# Fitting a helical minibinder to ribonuclease VapC

How does a binder cover greasy side chains without stranding the polar groups between them? That is the problem posed by this site on ribonuclease VapC from the PVC group, where leucines, valines and prolines lie among acidic residues and exposed loop backbone. Our binder, a 94-residue miniprotein, meets it mainly with its first and third helices. Every structure and binding effect described here is a computed prediction, not a measurement.

Target sequence: MTASGVSLVDANVWLALAVGTHFHHAPARSWFDGQLDGSCAFCRITQLALLRHLTNSKVMGSSDVQSQGQAWQTYENIRADPRVVYLDEPIGLTPVFKLLTHSSSPAHKQWTDAYLAAFAECLSLEVVTFDTGFKASPGQHVRLLTPNP

Starting binder: DEEIDPDNPADFEKLRRLKERLREGHFAFQAYMNLGDPERARRYLEASIRAHERIAEILRELAERYSGEFGERAAFQAEIFGLIAEDYREYLAR

In silico complex, binder last:
Amino acid sequence: MTASGVSLVDANVWLALAVGTHFHHAPARSWFDGQLDGSCAFCRITQLALLRHLTNSKVMGSSDVQSQGQAWQTYENIRADPRVVYLDEPIGLTPVFKLLTHSSSPAHKQWTDAYLAAFAECLSLEVVTFDTGFKASPGQHVRLLTPNP
Amino acid sequence: DEEIDPDNPADFEKLRRLKERLREGHFAFQAYMNLGDPERARRYLEASIRAHERIAEILRELAERYSGEFGERAAFQAEIFGLIAEDYREYLAR
Repeated sequence: MTASGVSLVDANVWLALAVGTHFHHAPARSWFDGQLDGSCAFCRITQLALLRHLTNSKVMGSSDVQSQGQAWQTYENIRADPRVVYLDEPIGLTPVFKLLTHSSSPAHKQWTDAYLAAFAECLSLEVVTFDTGFKASPGQHVRLLTPNP
Repeated sequence: DEEIDPDNPADFEKLRRLKERLREGHFAFQAYMNLGDPERARRYLEASIRAHERIAEILRELAERYSGEFGERAAFQAEIFGLIAEDYREYLAR
């Protein structure tokens, strides 16, 4: 694994890459084509999210929804690409995660974004996502992918 | 604005190199832990810790020099890198 820039890739980007008919497939593919070996990271949370999305008929549609075995094969096909790595949770995540999750409201939908933000901060990774609402920490690098024009 | 002081481009390059060092140290730490060599792994984690601490120092200096959104971002990031380094050192002390 190189020390060069590494991106923590949000599950919505992995899904767009994995599904050739996905609305965002072309922009995800265009971004991915430019990436260096070892530079596009999964973590446990994004792995789980991808597997859940692939097995969810509301996400995939009845004709394209995958079994769990198929979802694992899809994940492993992506992992076989030399650009793709898996990163274990870094030491130092918990205090950053706590710092980012002090809302006075329940804010139950912020947990995953804050986890990914804290993960990326620990290793100074760029977060890559299609989600315009991704809640980054102040000064954090986030690459927002946009649909084709 | 994410730019370092325009009159000192070395600060921009120094931060970039330190970020590369912190990742190098962390990945080497994991590799030597997987090979069963915790003494060498520890040295690499220490290198990553020192890079985090140095980044925090530089960011605190930028936060003192600049006001507004850039200075506030630098201060928040300095706190982040400091928290990470502190937690890493607590890990090593165990």

## 1. N34H, R73V and Y91W

In the starting binder, N34 on helix 1 has no steady partner. On helix 3, R73 rests against target P138 and G139, and Y91 against target I91.

Predicted affinity improves, and all three swaps carry forward. H34 hydrogen-bonds to target D88, V73 keeps P138, and W91 keeps I91. Binder Q30 also gains a bond to the D88 backbone. Better pairing around that aspartate may explain the gain, though no swap can be credited alone.

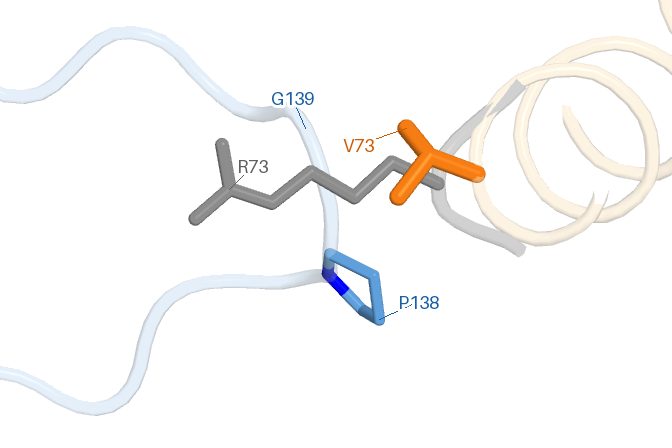
R73V beside target P138 and G139, with the old side chain gray, the new one orange and target residues blue. In every panel, a dashed line is a polar contact in that particular model; the text goes by what most predictions agree on, which may be fewer bonds.

## 2. H26L, Q30R and L83Y

Binder H26 lies against target P90 and L123, Q30 hydrogen-bonds to the backbone of target Y86 and D88, and L83 touches target P95.

The prediction is a large step back from the best design so far. No reliable placement emerges, so there are no new contacts to read. Losing the polar groups of H26 and Q30 could be responsible, as could the bulkier tyrosine.

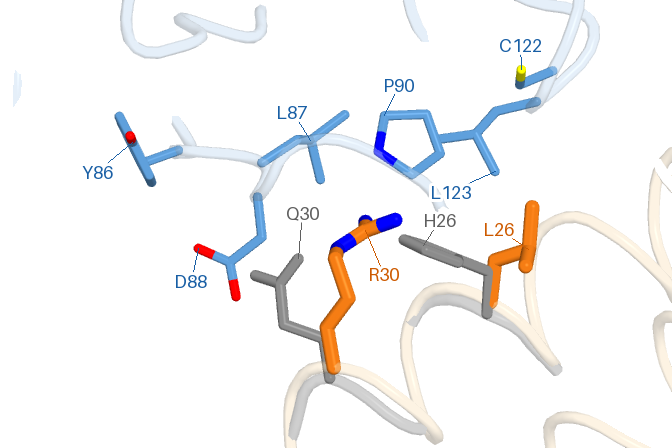
Q30R and H26L, laid onto the earlier design's pose, near target Y86, D88, P90 and L123.

## 3. L45W, Q77S and W91L

Binder L45, on helix 2, grazes target I91, which W91 also contacts. Q77 hydrogen-bonds to target E121 and the P138 backbone.

For this trio, predicted binding gets much worse, and the complex cannot be modelled with confidence. Serine is probably too short to bridge glutamine's partners, but the size changes around target I91 are suspects too.

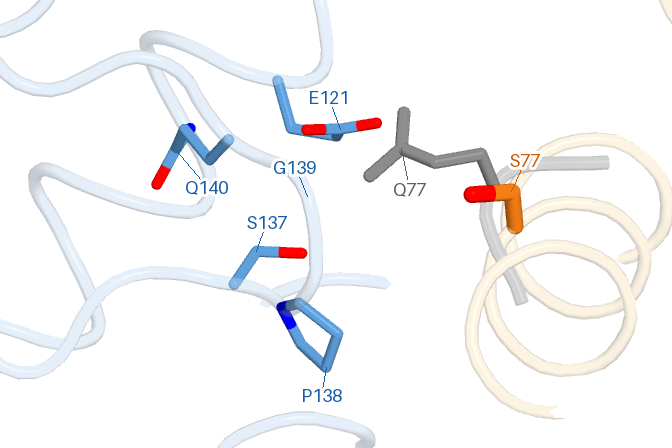
Q77S near target E121 and the loop from S137 to Q140.

## 4. F27M

Binder F27, on helix 1, sits against target A3, V6 and L87.

With F27M, the binder's predicted hold tightens, and this becomes the best design so far. M27 retains only L87, while binder R23 lets go of target A3. The shorter contact list does not explain the gain; perhaps flexible methionine fits more comfortably than a rigid ring.

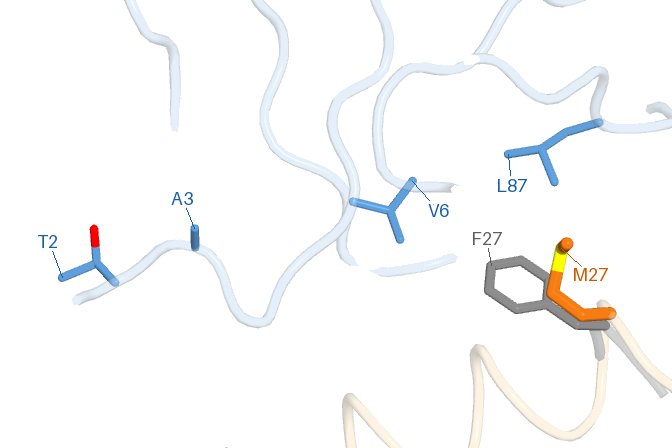
F27M among target T2, A3, V6 and L87.

## 5. D87V

Binder D87, on helix 3, lies against target G92 and P95 and hydrogen-bonds to the G92 backbone.

The predicted affinity falls far below that of the best design so far. V87 touches only P95, and binder Q30 and Y88 lose their bonds to target Y86 and I91. Valine cannot pair with an exposed backbone NH, and its branching suits helices poorly; either may unsettle the fit.

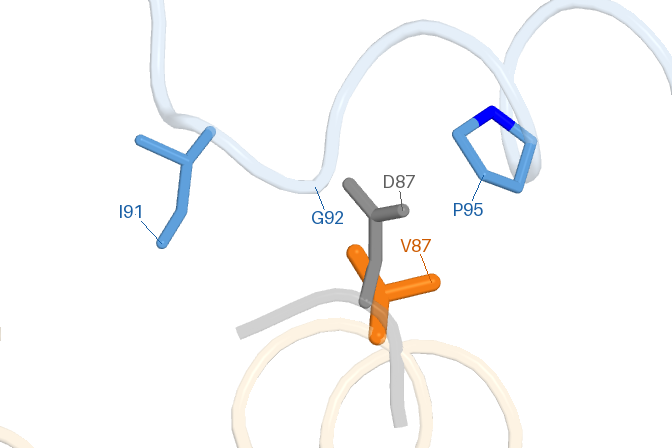
D87V beside target I91, G92 and P95.

## 6. L22I and H34F

Binder L22 leans on target L123, while H34 hydrogen-bonds to target D88.

Predicted affinity is weakened. I22 still reaches L123, although binder R23 no longer does, and F34 finds no lasting partner. Phenylalanine has no donor to offer a carboxylate, a plausible cause that cannot be separated from the isoleucine's effect.

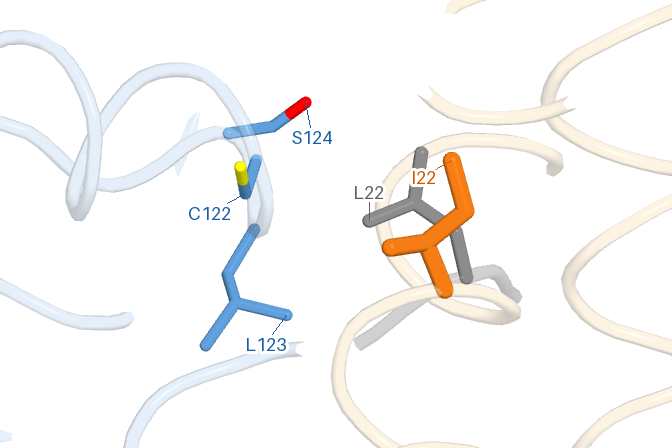
L22I next to target C122, L123 and S124.

## 7. F29H, F76L and E79D

Binder F29 contacts target I91, F76 spans target L99 and P138, and E79 only brushes L99.

This design is predicted to be about level with the best design so far, and its swaps are not kept. L76 retains P138, while H29 and D79 have no steady partners. Binder D87 and Y88 also lose their bonds to the backbone of target G92 and I91. These contacts may be dispensable, or the swaps may offset one another.

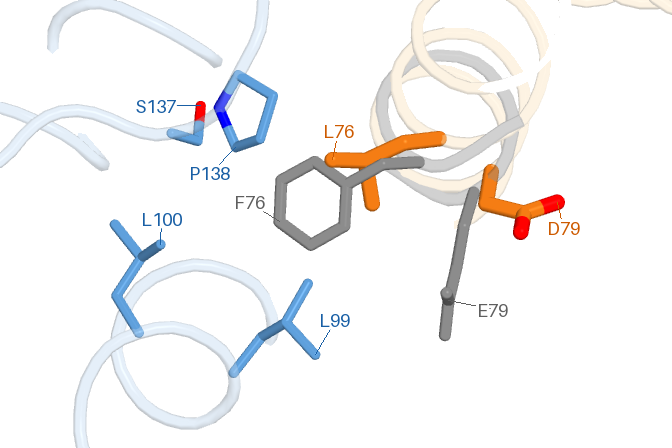
F76L and E79D near target L99, L100, S137 and P138.

## 8. H26Y and Q30F

Both swaps add bulk to helix 1, where H26 touches target P90 and L123, and Q30 bonds to the backbone of target Y86 and D88.

Here, predicted binding gets much worse. Y26 keeps the old partners and adds a backbone bond to target I91. F30 still touches D88 but cannot make glutamine's bonds, and binder H34 loses its bond to D88. Binder R23 also slips off target L123 and L125. The larger rings probably disrupt more than they add.

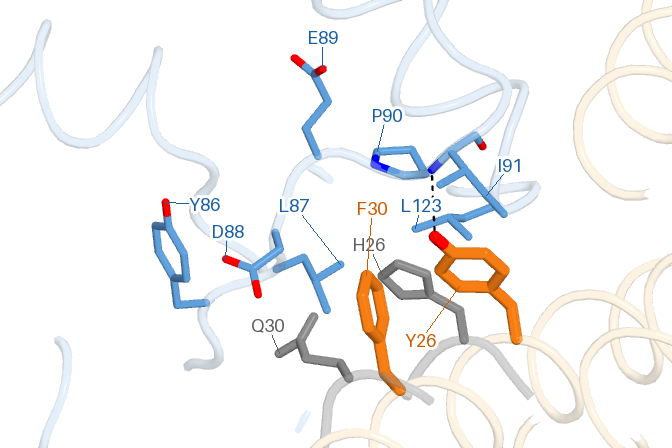
H26Y and Q30F beside target Y86 through I91 and L123.

## 9. K19H, R23H and E79I

Binder K19 touches target S124. R23 stretches across target V6, L123 and L125 and bonds to the S124 backbone, while E79 skims target L99.

With these swaps, the modelled hold loosens sharply. H19 hydrogen-bonds to target S124 and the T2 backbone, H23 contacts only target S4 and V6, and I79 still just skims L99. Histidine likely lacks arginine's reach, and new contacts at the target's possibly mobile N-terminus may be poor compensation.

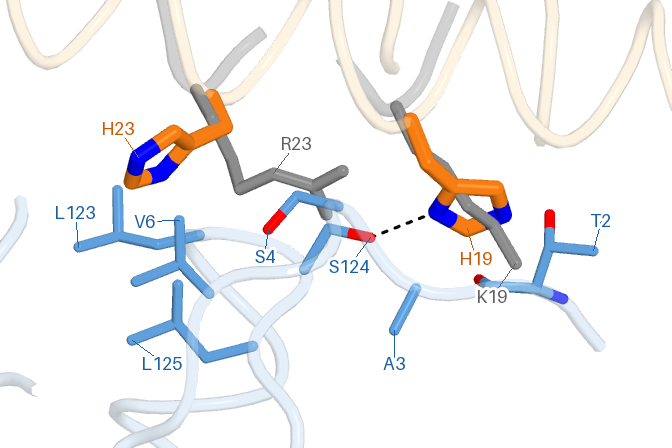
R23H and K19H near target T2 to S4, V6 and L123 to L125.

## 10. K19R, Q30I and I84V

Binder K19 meets target S124, Q30 bonds to the backbone of target Y86 and D88, and I84 sits against target V96 and C122.

The computed affinity trails the best design so far by a wide margin, with no trustworthy bound arrangement. Isoleucine cannot replace glutamine's hydrogen bonds, which makes Q30I a reasonable suspect, though it is not tested alone.

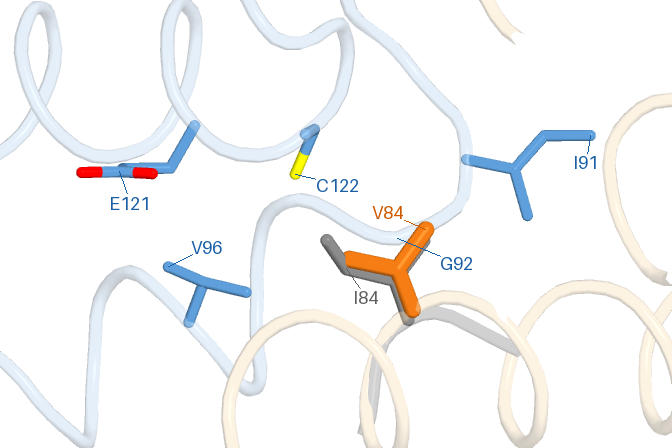
I84V among target I91, G92, V96, E121 and C122.

## 11. D87I

Binder D87, which touches target G92 and P95 and bonds to the G92 backbone, now becomes isoleucine.

Predicted affinity is severely reduced. I87 touches both residues but forms no hydrogen bond, and binder I80 loses target V96. Valine and isoleucine each do badly as single swaps, suggesting that branched, nonpolar side chains do not suit this spot even when they reach it.

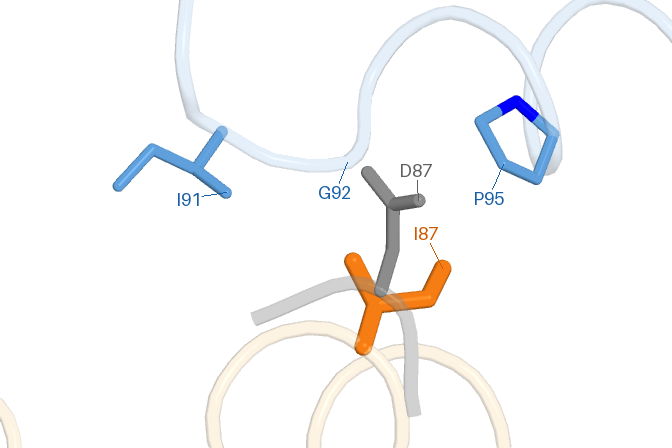
D87I beside target I91, G92 and P95.

## 12. H26M

This swap isolates binder H26, the ring against target P90 and L123.

The prediction is a step back from the best design so far. M26 keeps L123 but loses P90, and binder R23 and Q30 lose their backbone bonds to target S124 and Y86. Histidine's compact, polar ring may seat helix 1 for its neighbours, which would also fit the designs containing leucine or tyrosine here.

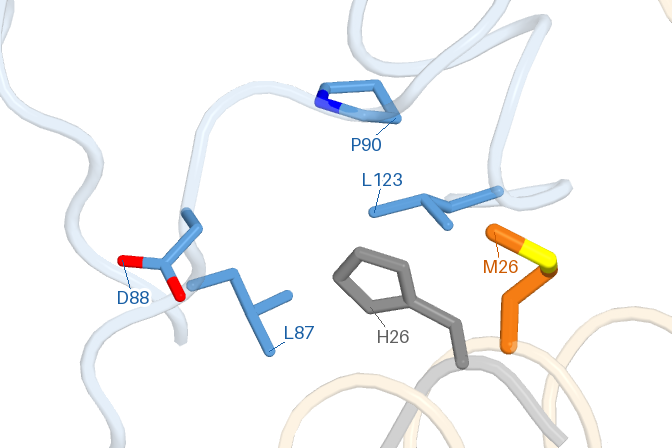
H26M near target L87, D88, P90 and L123.

## 13. Q77L and Y88F

Binder Q77 bonds to target E121 and the P138 backbone. Y88 touches target I91 and G92 and bonds to the I91 backbone.

For this pair, predicted binding gets far worse, and no dependable complex emerges. Both swaps remove polar groups. Since design 7 loses the Y88 bond without evident cost, Q77L is the likelier cause.

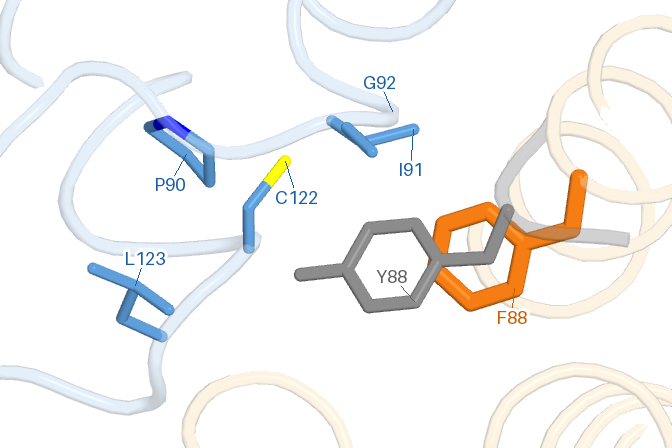
Y88F near target P90, I91, G92, C122 and L123.

## 14. E79Q and I84V

Binder E79 only grazes target L99, while I84 contacts target V96 and C122.

With these swaps, the predicted hold tightens, and both carry forward. Q79 and binder L83 now settle against L99, and V84 keeps C122. Removing a charge beside leucine and trimming a side chain may let helix 3 sit more snugly.

The gain comes although binder D87 and Y88 lose their backbone bonds, so the missing D87 bond probably cannot explain designs 5 and 11 by itself.

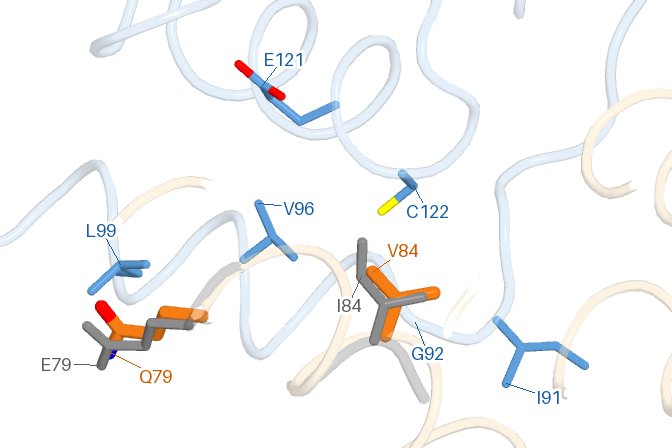
I84V and E79Q near target I91, G92, V96, L99, E121 and C122.

## 15. F29Y

Binder F29 rests against target I91, and the swap adds just a hydroxyl.

The predicted affinity exceeds that of the best design so far, and the swap is kept. Y29 has no steady target contact, and binder Y88 and W91 also leave I91. Meanwhile, binder Q30 gains target L87, V84 gains target G92, and D87 recovers its G92 bond. The benefit seems indirect, perhaps a small shift in seating.

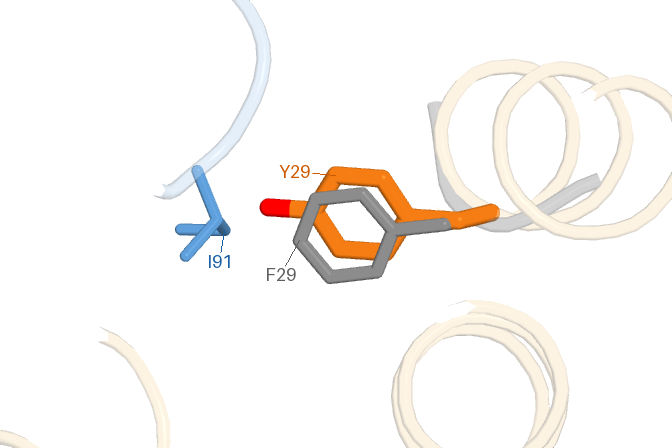
F29Y with target I91.

## 16. E20D and Q30V

Binder E20 brushes target S4. Q30 touches target L87 and D88 and bonds to the backbone of Y86 and D88.

Predicted affinity declines, so neither swap is kept. D20 has no lasting partner, V30 merely touches D88, and binder H34 loses its bond to that aspartate. Since E20 made so little contact, losing the glutamine amide is the likelier cause.

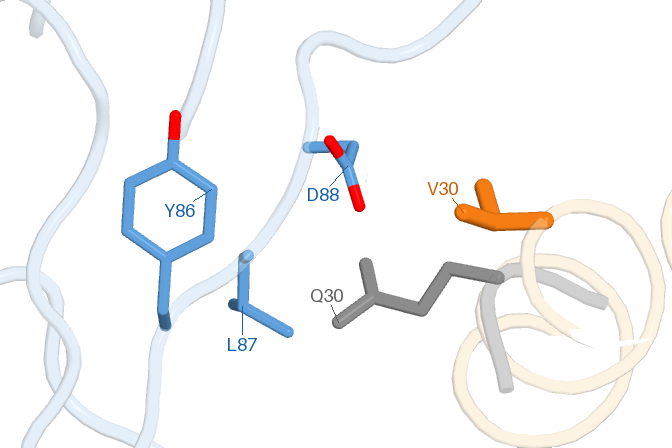
Q30V beside target Y86, L87 and D88.

## What this target wants

The best overall is design 15, predicted to bind far better than the start, with a confidently modelled interface. It carries F27M, F29Y, N34H, R73V, E79Q, I84V and Y91W.

Final binder: DEEIDPDNPADFEKLRRLKERLREGHMAYQAYMHLGDPERARRYLEASIRAHERIAEILRELAERYSGEFGEVAAFQAQIFGLVAEDYREWLAR

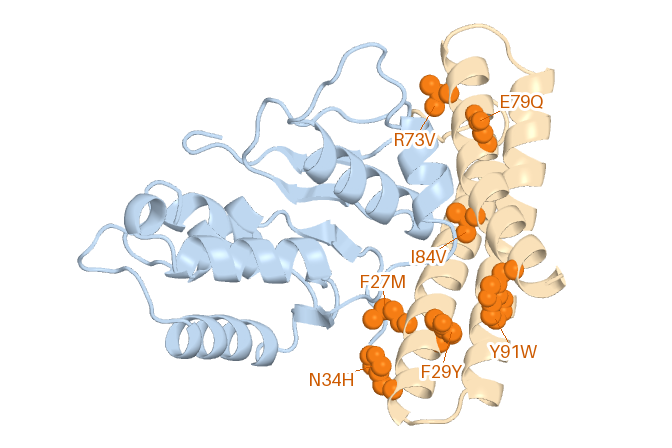
The final complex, with the target pale blue, the binder pale orange and side chains that differ from the start as orange spheres.

On binder helix 1, the predictions favor polar partners around target Y86 and D88: a compact histidine at 26, glutamine at 30 and histidine at 34. They also favor the long R23 reaching the target's S124 backbone, flexible M27 against target L87, and tyrosine at 29, apparently for an indirect effect.

On helix 3, they favor Q77 bridging target E121 and P138, and aspartate at 87 beside target G92. Between them, binder I80, L83 and V84 provide hydrophobic cover across target P95, V96, L99 and C122, with F76 and neutral Q79 also meeting L99. Contacts with target I91 appear more negotiable.

The predictions disfavor branched, nonpolar residues at binder position 87 and methionine at 26, both tested singly. Every design replacing binder R23, Q30, H34 or Q77 also fares worse, though always with other swaps present. Above all, they argue against trading a well-placed polar side chain for more hydrophobic surface.